User: The target is gluconokinase from Pseudomonadota: MTPLCIVVMGVCGSGKSSVAEALANAFNYRLIDGDDLHPRSNIDKMKEGIPLTDTDREPWLRIISDVIYSFKQRTMGSVIVCSALKKSYRDILRNGNDNVVFIHLYAPYETILERVLNRKGHYMKEGMVKSQFDTLQMPDESESDVYTLDVTPPLAEICEKAISKIREITHG
The starting design is a 79-residue minibinder: MTEKERRIEALAEKIYNAFKKVALAERNGDGRLNMADFLELLWMYGAMLERQGKLDEADILNRAAALGEKRRLEWEAAQ

This is the structural model for those sequences.
Amino acid sequence: MTPLCIVVMGVCGSGKSSVAEALANAFNYRLIDGDDLHPRSNIDKMKEGIPLTDTDREPWLRIISDVIYSFKQRTMGSVIVCSALKKSYRDILRNGNDNVVFIHLYAPYETILERVLNRKGHYMKEGMVKSQFDTLQMPDESESDVYTLDVTPPLAEICEKAISKIREITHG
Amino acid sequence: MTEKERRIEALAEKIYNAFKKVALAERNGDGRLNMADFLELLWMYGAMLERQGKLDEADILNRAAALGEKRRLEWEAAQ
């Protein structure tokens, strides 16, 4: 059986890290945070408050795509955390890779906002959540490799649904 | 003024100038930059710092971003 690369995507506050950890543990897959794969030049811009353009993002997404390729060549499964909010981002990740599935963690704006606002020490919370939803390009029928999960239920239930979905995909 | 406060102020000035650049780009129809993308990047970098345990750096970024946004809004209101 060819191992999968599972991309856990969604807006901030959707539970990406927790669900990704549960999936990695359930399938004994390697857990990777896509944000750790930014080129140094992108990190330097972030430190200085300089916006990244699509030209800056493309090499980052290609690095992630190459990691997906490398894991398949090594017969290893992976779970990758990446917001992947635009279809063009998802297209870069899937291009040249035939073992990618996306788990899209979704809840309505108000639910996500409430979760983010309940965390102390964060500034610009409402603007950030709004910008994430404004950026999100909801997958449609043309993206048959994206499976959307409602994350309004408790985390344990979401993790079980995500695991069940991946088992379904791998077993038919 | 403490060293941390100096770092916050210096970064806030850079972020403020970036906010203005993005706002002007959006007004002029330059699709390479937009406010939603810039806010997403600030949030993403802050979250990355927190995950790495760099809490002081995350706090500096968050406070600088809030200050830069406040200054950008004041600048827009004065236009």
Where is the site?

Reply: It spans target helices and loops around D33 to R57, S83 to Y89 and G121 to T135. All structures and outcomes here are computed, not measured.

User: The start, our first working design, has no reliable pose to show contacts. Does F38→I, in binder helix 2, favour or disfavour complex formation?

Reply: It is predicted to disfavour it, so F38 stays. The variant cannot be placed reliably either, leaving the loss unexplained.

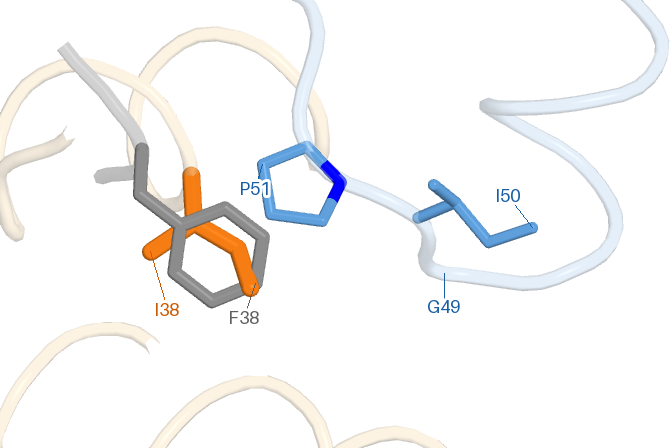
Binder F38→I is shown with the old side chain gray, the new one orange, and target G49, I50 and P51 blue. Here and below, any dashes link polar atoms that lie close in one sampled model; the discussion ignores those that don't recur across predictions.

User: With L33→N in a binder loop plus F38→N, both lacking known contacts, is binding more or less avid?

Reply: Less avid, by prediction, and both are dropped. The pose remains uncertain, and neither change can be blamed alone.

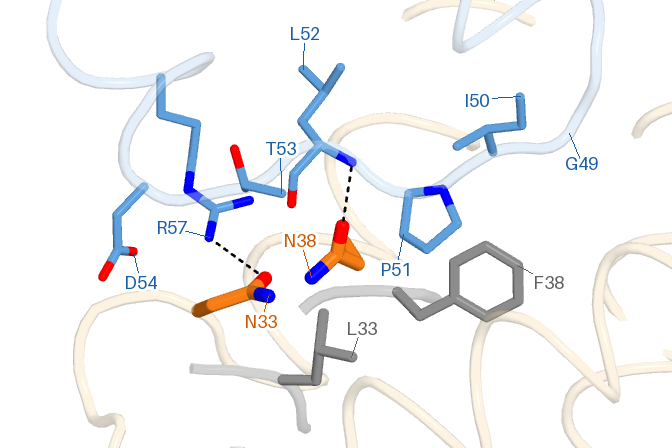
Binder L33→N and F38→N appear with target P51, L52 and T53.

User: Would L41→E, in helix 2 and also without known contacts, count as affinity-maturing?

Reply: Yes, predicted affinity rises greatly, and this becomes the working design. In a now credible pose, E41 lies against target M46, P51 and L52 and hydrogen-bonds to the L52 backbone. A carboxylate probably suits this polar loop edge, near target R57, better than leucine does.

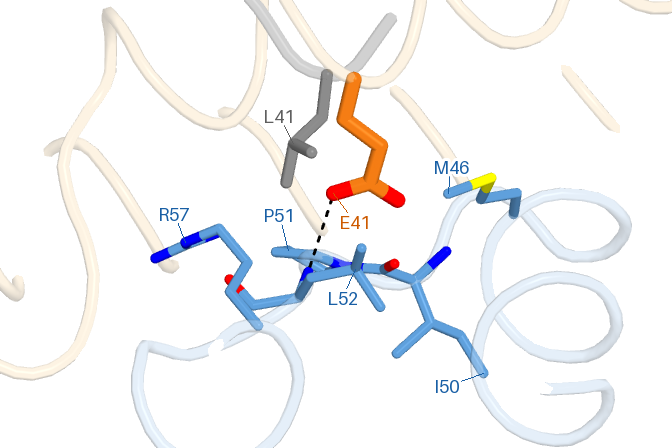
Binder L41→E appears with target M46, P51, L52 and R57.

User: Binder M48 in helix 2 touches target D35 and I43, while R63 and A65 in helix 3 touch target Y123 and M124 respectively. Does M48→I with R63→K and A65→L outperform the working design?

Reply: No, it underperforms in the model and is set aside. I48 keeps only target D35, K63 has no lasting contact, and L65 still meets target M124. Binder L42 and W43 also lose target M124 and H122 respectively. The new shapes may disturb the fit, though no change is isolated.

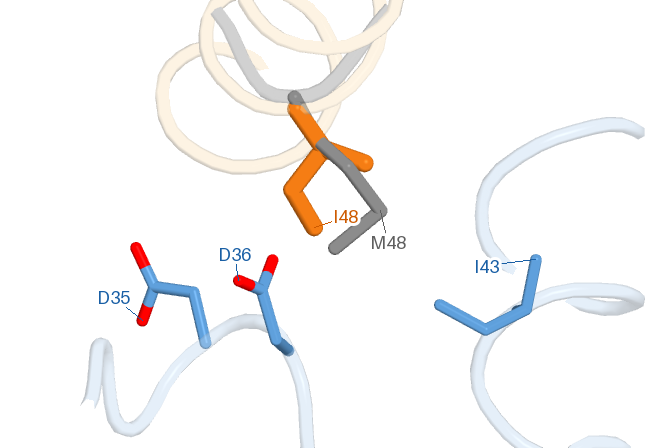
Binder M48→I appears with target D35, D36 and I43.

User: In helix 2, W43 rests against target C12, H122 and M128, and M44 against target D35 and M46. Is complex formation favoured by W43→D with M44→A?

Reply: It is computed to be disfavoured, so the pair is rejected. D43 retains only target M128, and A44 only target D35. Despite gains elsewhere, binder D37 loses its salt bridge to target K86. Shrinking two large side chains probably leaves surface uncovered.

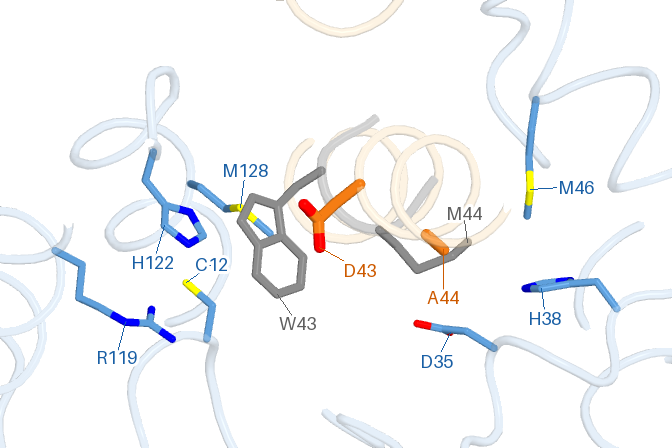
Binder W43→D and M44→A appear with target C12, D35, M46, H122 and M128.

User: Does W43→D alone, replacing that same ring, bind more or less avidly than the working design?

Reply: Far less avidly, the model predicts, so W43 stays. Aspartate again reaches only target M128, suggesting that a small charged group cannot replace broad aromatic packing. The contacts do not explain why the pair suffers less.

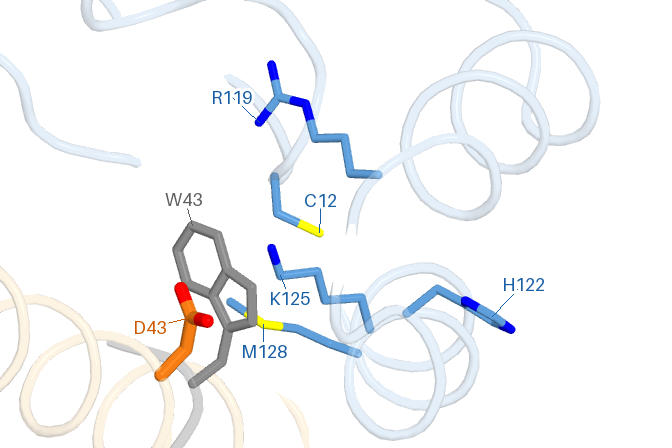
Binder W43→D appears with target C12, H122 and M128.

User: E69 in helix 3 leans on target M124. Is E69→A affinity-maturing?

Reply: No, it sharply erodes predicted affinity, and E69 is kept. Alanine only grazes target Y123, and the bridge from binder D37 to target K86 disappears. Glutamate's length may help seat helix 3 against this loop.

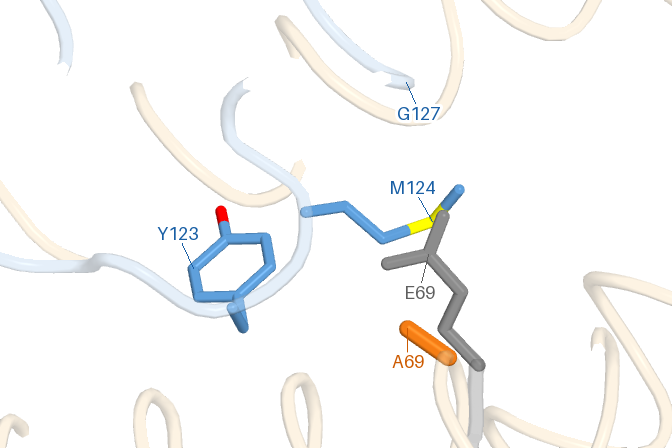
Binder E69→A appears with target Y123, M124 and G127.

User: Binder E41 touches target M46, P51 and L52, bonding to the L52 backbone. Does E41→Y outperform the working design?

Reply: No, it is predicted to underperform badly, so E41 remains. Tyrosine meets target M46, L52 and R57 and hydrogen-bonds to R57, but the backbone bond goes, and binder D37 loses target R57 and K86. The bulky neutral ring may crowd a spot suited to an acid.

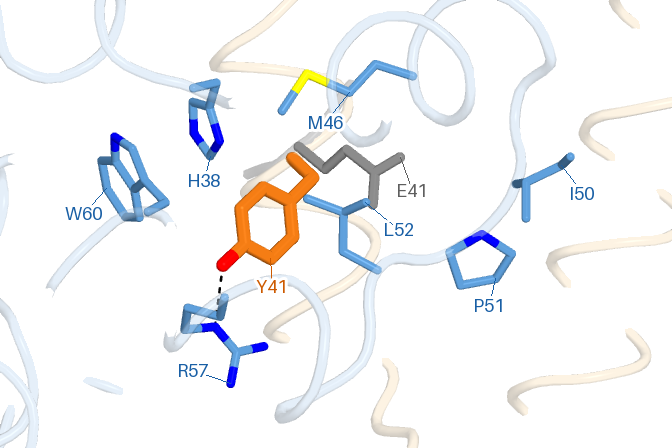
Binder E41→Y appears with target M46, L52 and R57.

User: L11 in helix 1 contacts target E48. Is complex formation favoured by L11→K?

Reply: It is strongly disfavoured in the prediction, and L11 stays. Lysine forms no salt bridge with target E48 and merely brushes target K47. Leucine may help position helix 1, and a nearby opposite charge does not guarantee pairing.

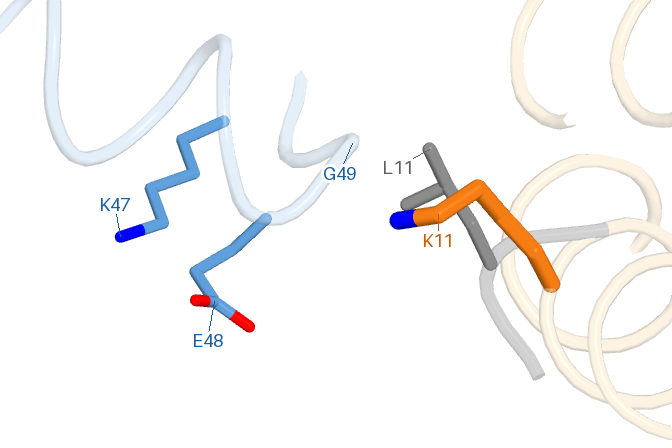
Binder L11→K appears with target K47, E48 and G49.

User: L39 in helix 2 touches target M124, while L61 in helix 3 has no persistent contact. With L39→Y and L61→Y, is binding more or less avid?

Reply: More avid, as modelled, and both join the working design. Y39 spreads across target M124, G127, M128 and S131. Y61 reaches target M46 and K47, hydrogen-bonding to the M46 backbone. The larger rings plausibly fill unused space, outweighing losses such as the bridge to target K86, but their separate contributions are unknown.

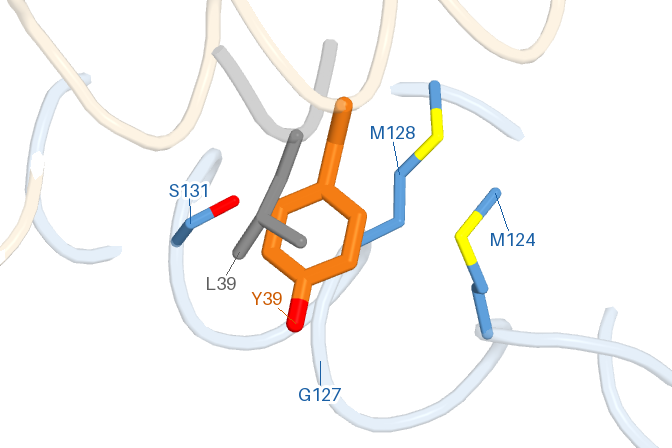
Binder L39→Y appears with target M124, G127, M128 and S131.

User: Binder loop residue L33 sits on target P51 and T53, and A66 in helix 3 skims target Y123 and M124. Would L33→W with A66→R mature affinity?

Reply: No, predicted affinity stays about flat, and neither is adopted. W33 has the same partners as leucine. R66 contacts target Y123 with a hydrogen bond involving backbone, while binder F19 loses target M124. Gains and losses may cancel.

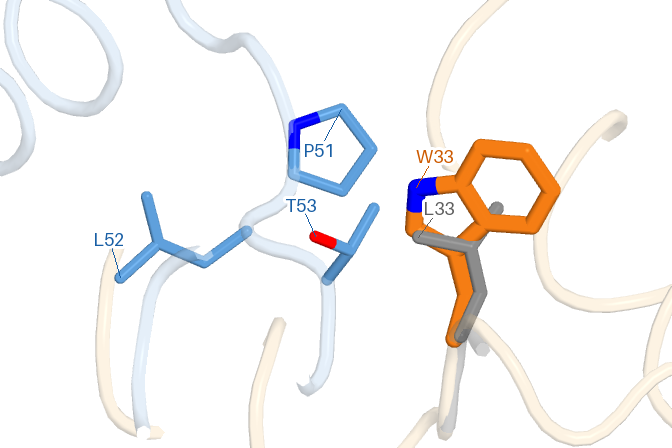
Binder L33→W appears with target P51, L52 and T53.

User: In helix 2, D37 salt-bridges to target R57 and hydrogen-bonds to target Y89, while F38 covers target G49 and P51. Does D37→R with F38→M outperform the working design?

Reply: No, it falls far behind in the model and is discarded. R37 hydrogen-bonds to target S83 but puts positive charge beside target R57. M38 scarcely reaches target P51, and binder E41 loses its backbone bond. Repulsion and lost ring packing could both contribute.

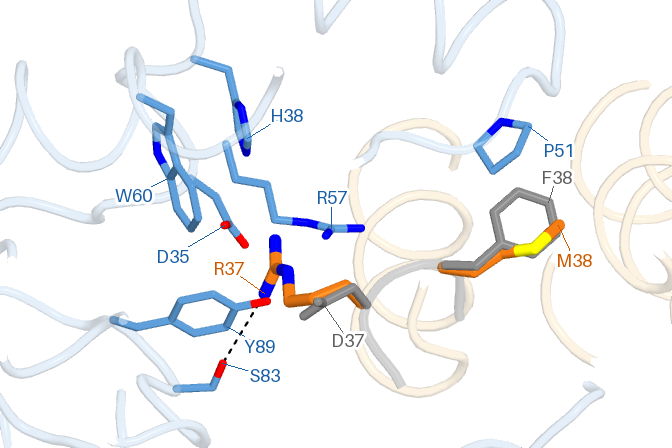
Binder D37→R and F38→M appear with target P51, R57, S83 and Y89.

User: Binder E41 now salt-bridges to target R57, besides touching target M46 and bonding to the L52 backbone. Is complex formation favoured or disfavoured by E41→D?

Reply: Neither; predicted formation is essentially unaffected, and E41 stays. Aspartate loses the backbone bond but keeps the salt bridge and its packing against target M46 and L52. Taken with leucine and tyrosine, this suggests that negative charge matters more here than that bond.

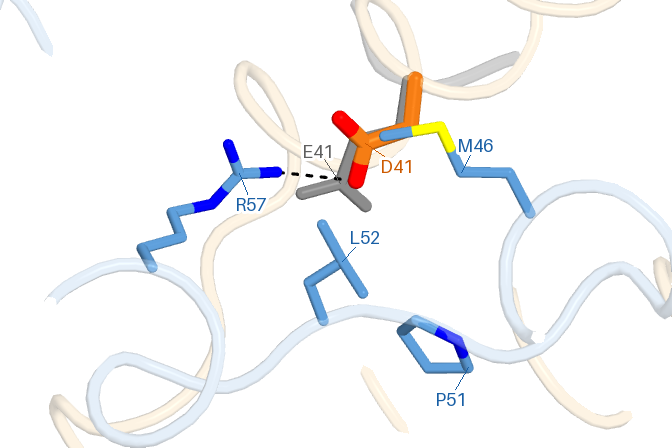
Binder E41→D appears with target M46, L52 and R57.

User: Binder W43 now lies against target K125 and M128, and A66 still skims target Y123 and M124. Does W43→Y with A66→D bind more or less avidly?

Reply: About equally avidly, by prediction, so the working design stands. Y43 meets target H122 and M128, while D66 touches target Y123 and hydrogen-bonds to the M124 backbone. Binder N62 loses its bond to target Y123. Another aromatic seems acceptable at 43, although D66 could mask a cost.

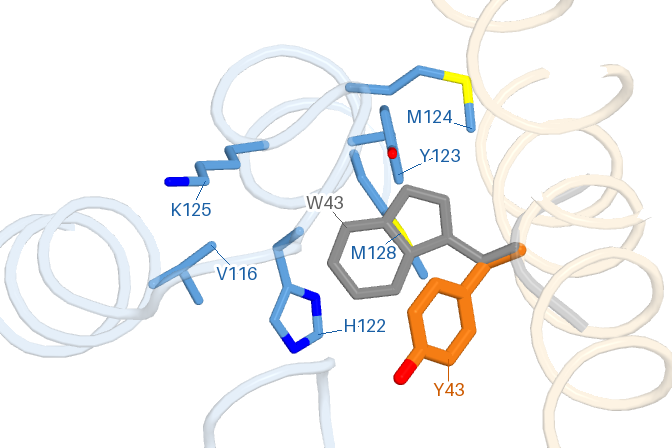
Binder W43→Y appears with target H122, K125 and M128.

User: A18 in helix 1 touches target P51, binder loop residue R32 makes backbone hydrogen bonds with target D54 and R57, and binder M44 contacts target D35, H38 and M46. Are A18→N, R32→E and M44→A together affinity-maturing?

Reply: Yes, computed affinity improves, and all three are carried forward. N18 keeps target P51 and hydrogen-bonds to the G49 backbone. E32 keeps the earlier bonds and adds another to the backbone of target D54, despite their like charges. A44 retains only target D35. The added bonds may outweigh the lost packing, but no change earns individual credit.

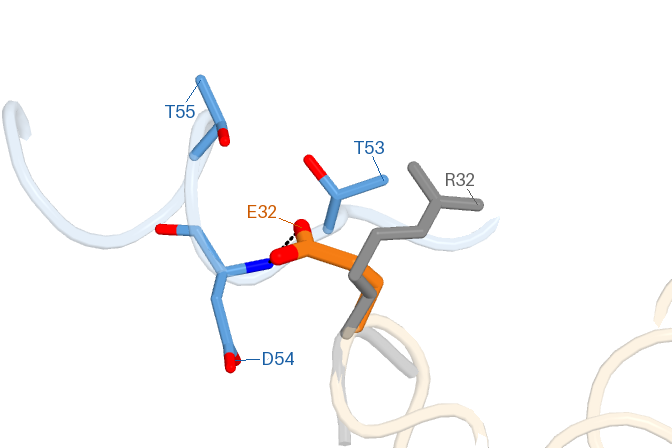
Binder R32→E appears with target T53, D54 and T55.

User: R51 in helix 2 salt-bridges to target D36. Does R51→K outperform the working design?

Reply: No, predicted performance is on par, and R51 stays. Lysine bridges to both target D33 and D36, so either positive side chain appears to serve this acidic patch.

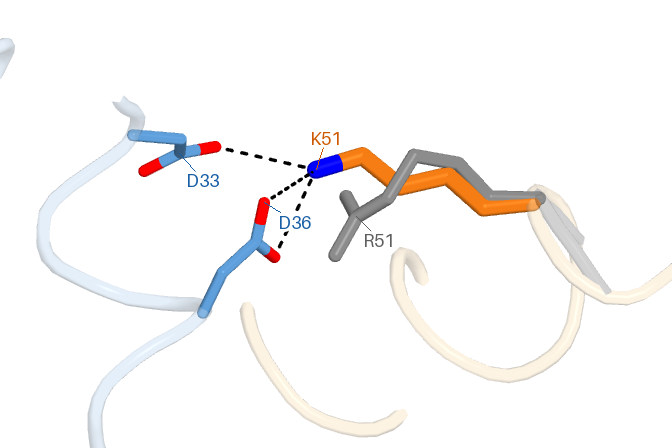
Binder R51→K appears with target D33 and D36.

User: Which design ranks best overall?

Reply: The one carrying A18→N, R32→E, L39→Y, L41→E, M44→A and L61→Y, predicted to bind far better than the start: MTEKERRIEALAEKIYNNFKKVALAERNGDGELNMADFYEELWAYGAMLERQGKLDEADIYNRAAALGEKRRLEWEAAQ

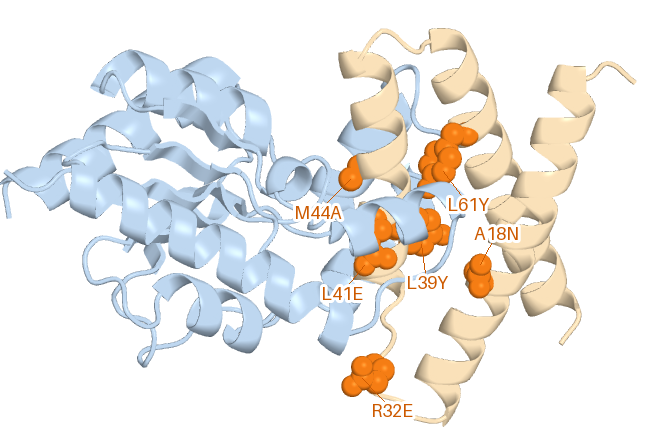
The final complex shows the target in pale blue and the binder in pale orange, with side chains that differ from the start as orange spheres.

User: What does this target want from a binder?

Reply: The predictions favour an interface centred on helix 2, most clearly with an acid at binder position 41, beside target L52 and R57. They also favour an aromatic at 43 against target M128, leucine at 11 and glutamate at 69.

Support for the rest comes mostly from combined changes: D37 facing target R57 with F38 over target P51, tyrosines at 39 and 61, and N18 and E32 bonding to target backbone alongside A44. Either arginine or lysine suits 51, opposite target D36.

The predictions argue against leucine or tyrosine at 41, aspartate at 43, lysine at 11 and alanine at 69. Every variant replacing F38 also ranks lower, including the one that places a positive charge beside target R57.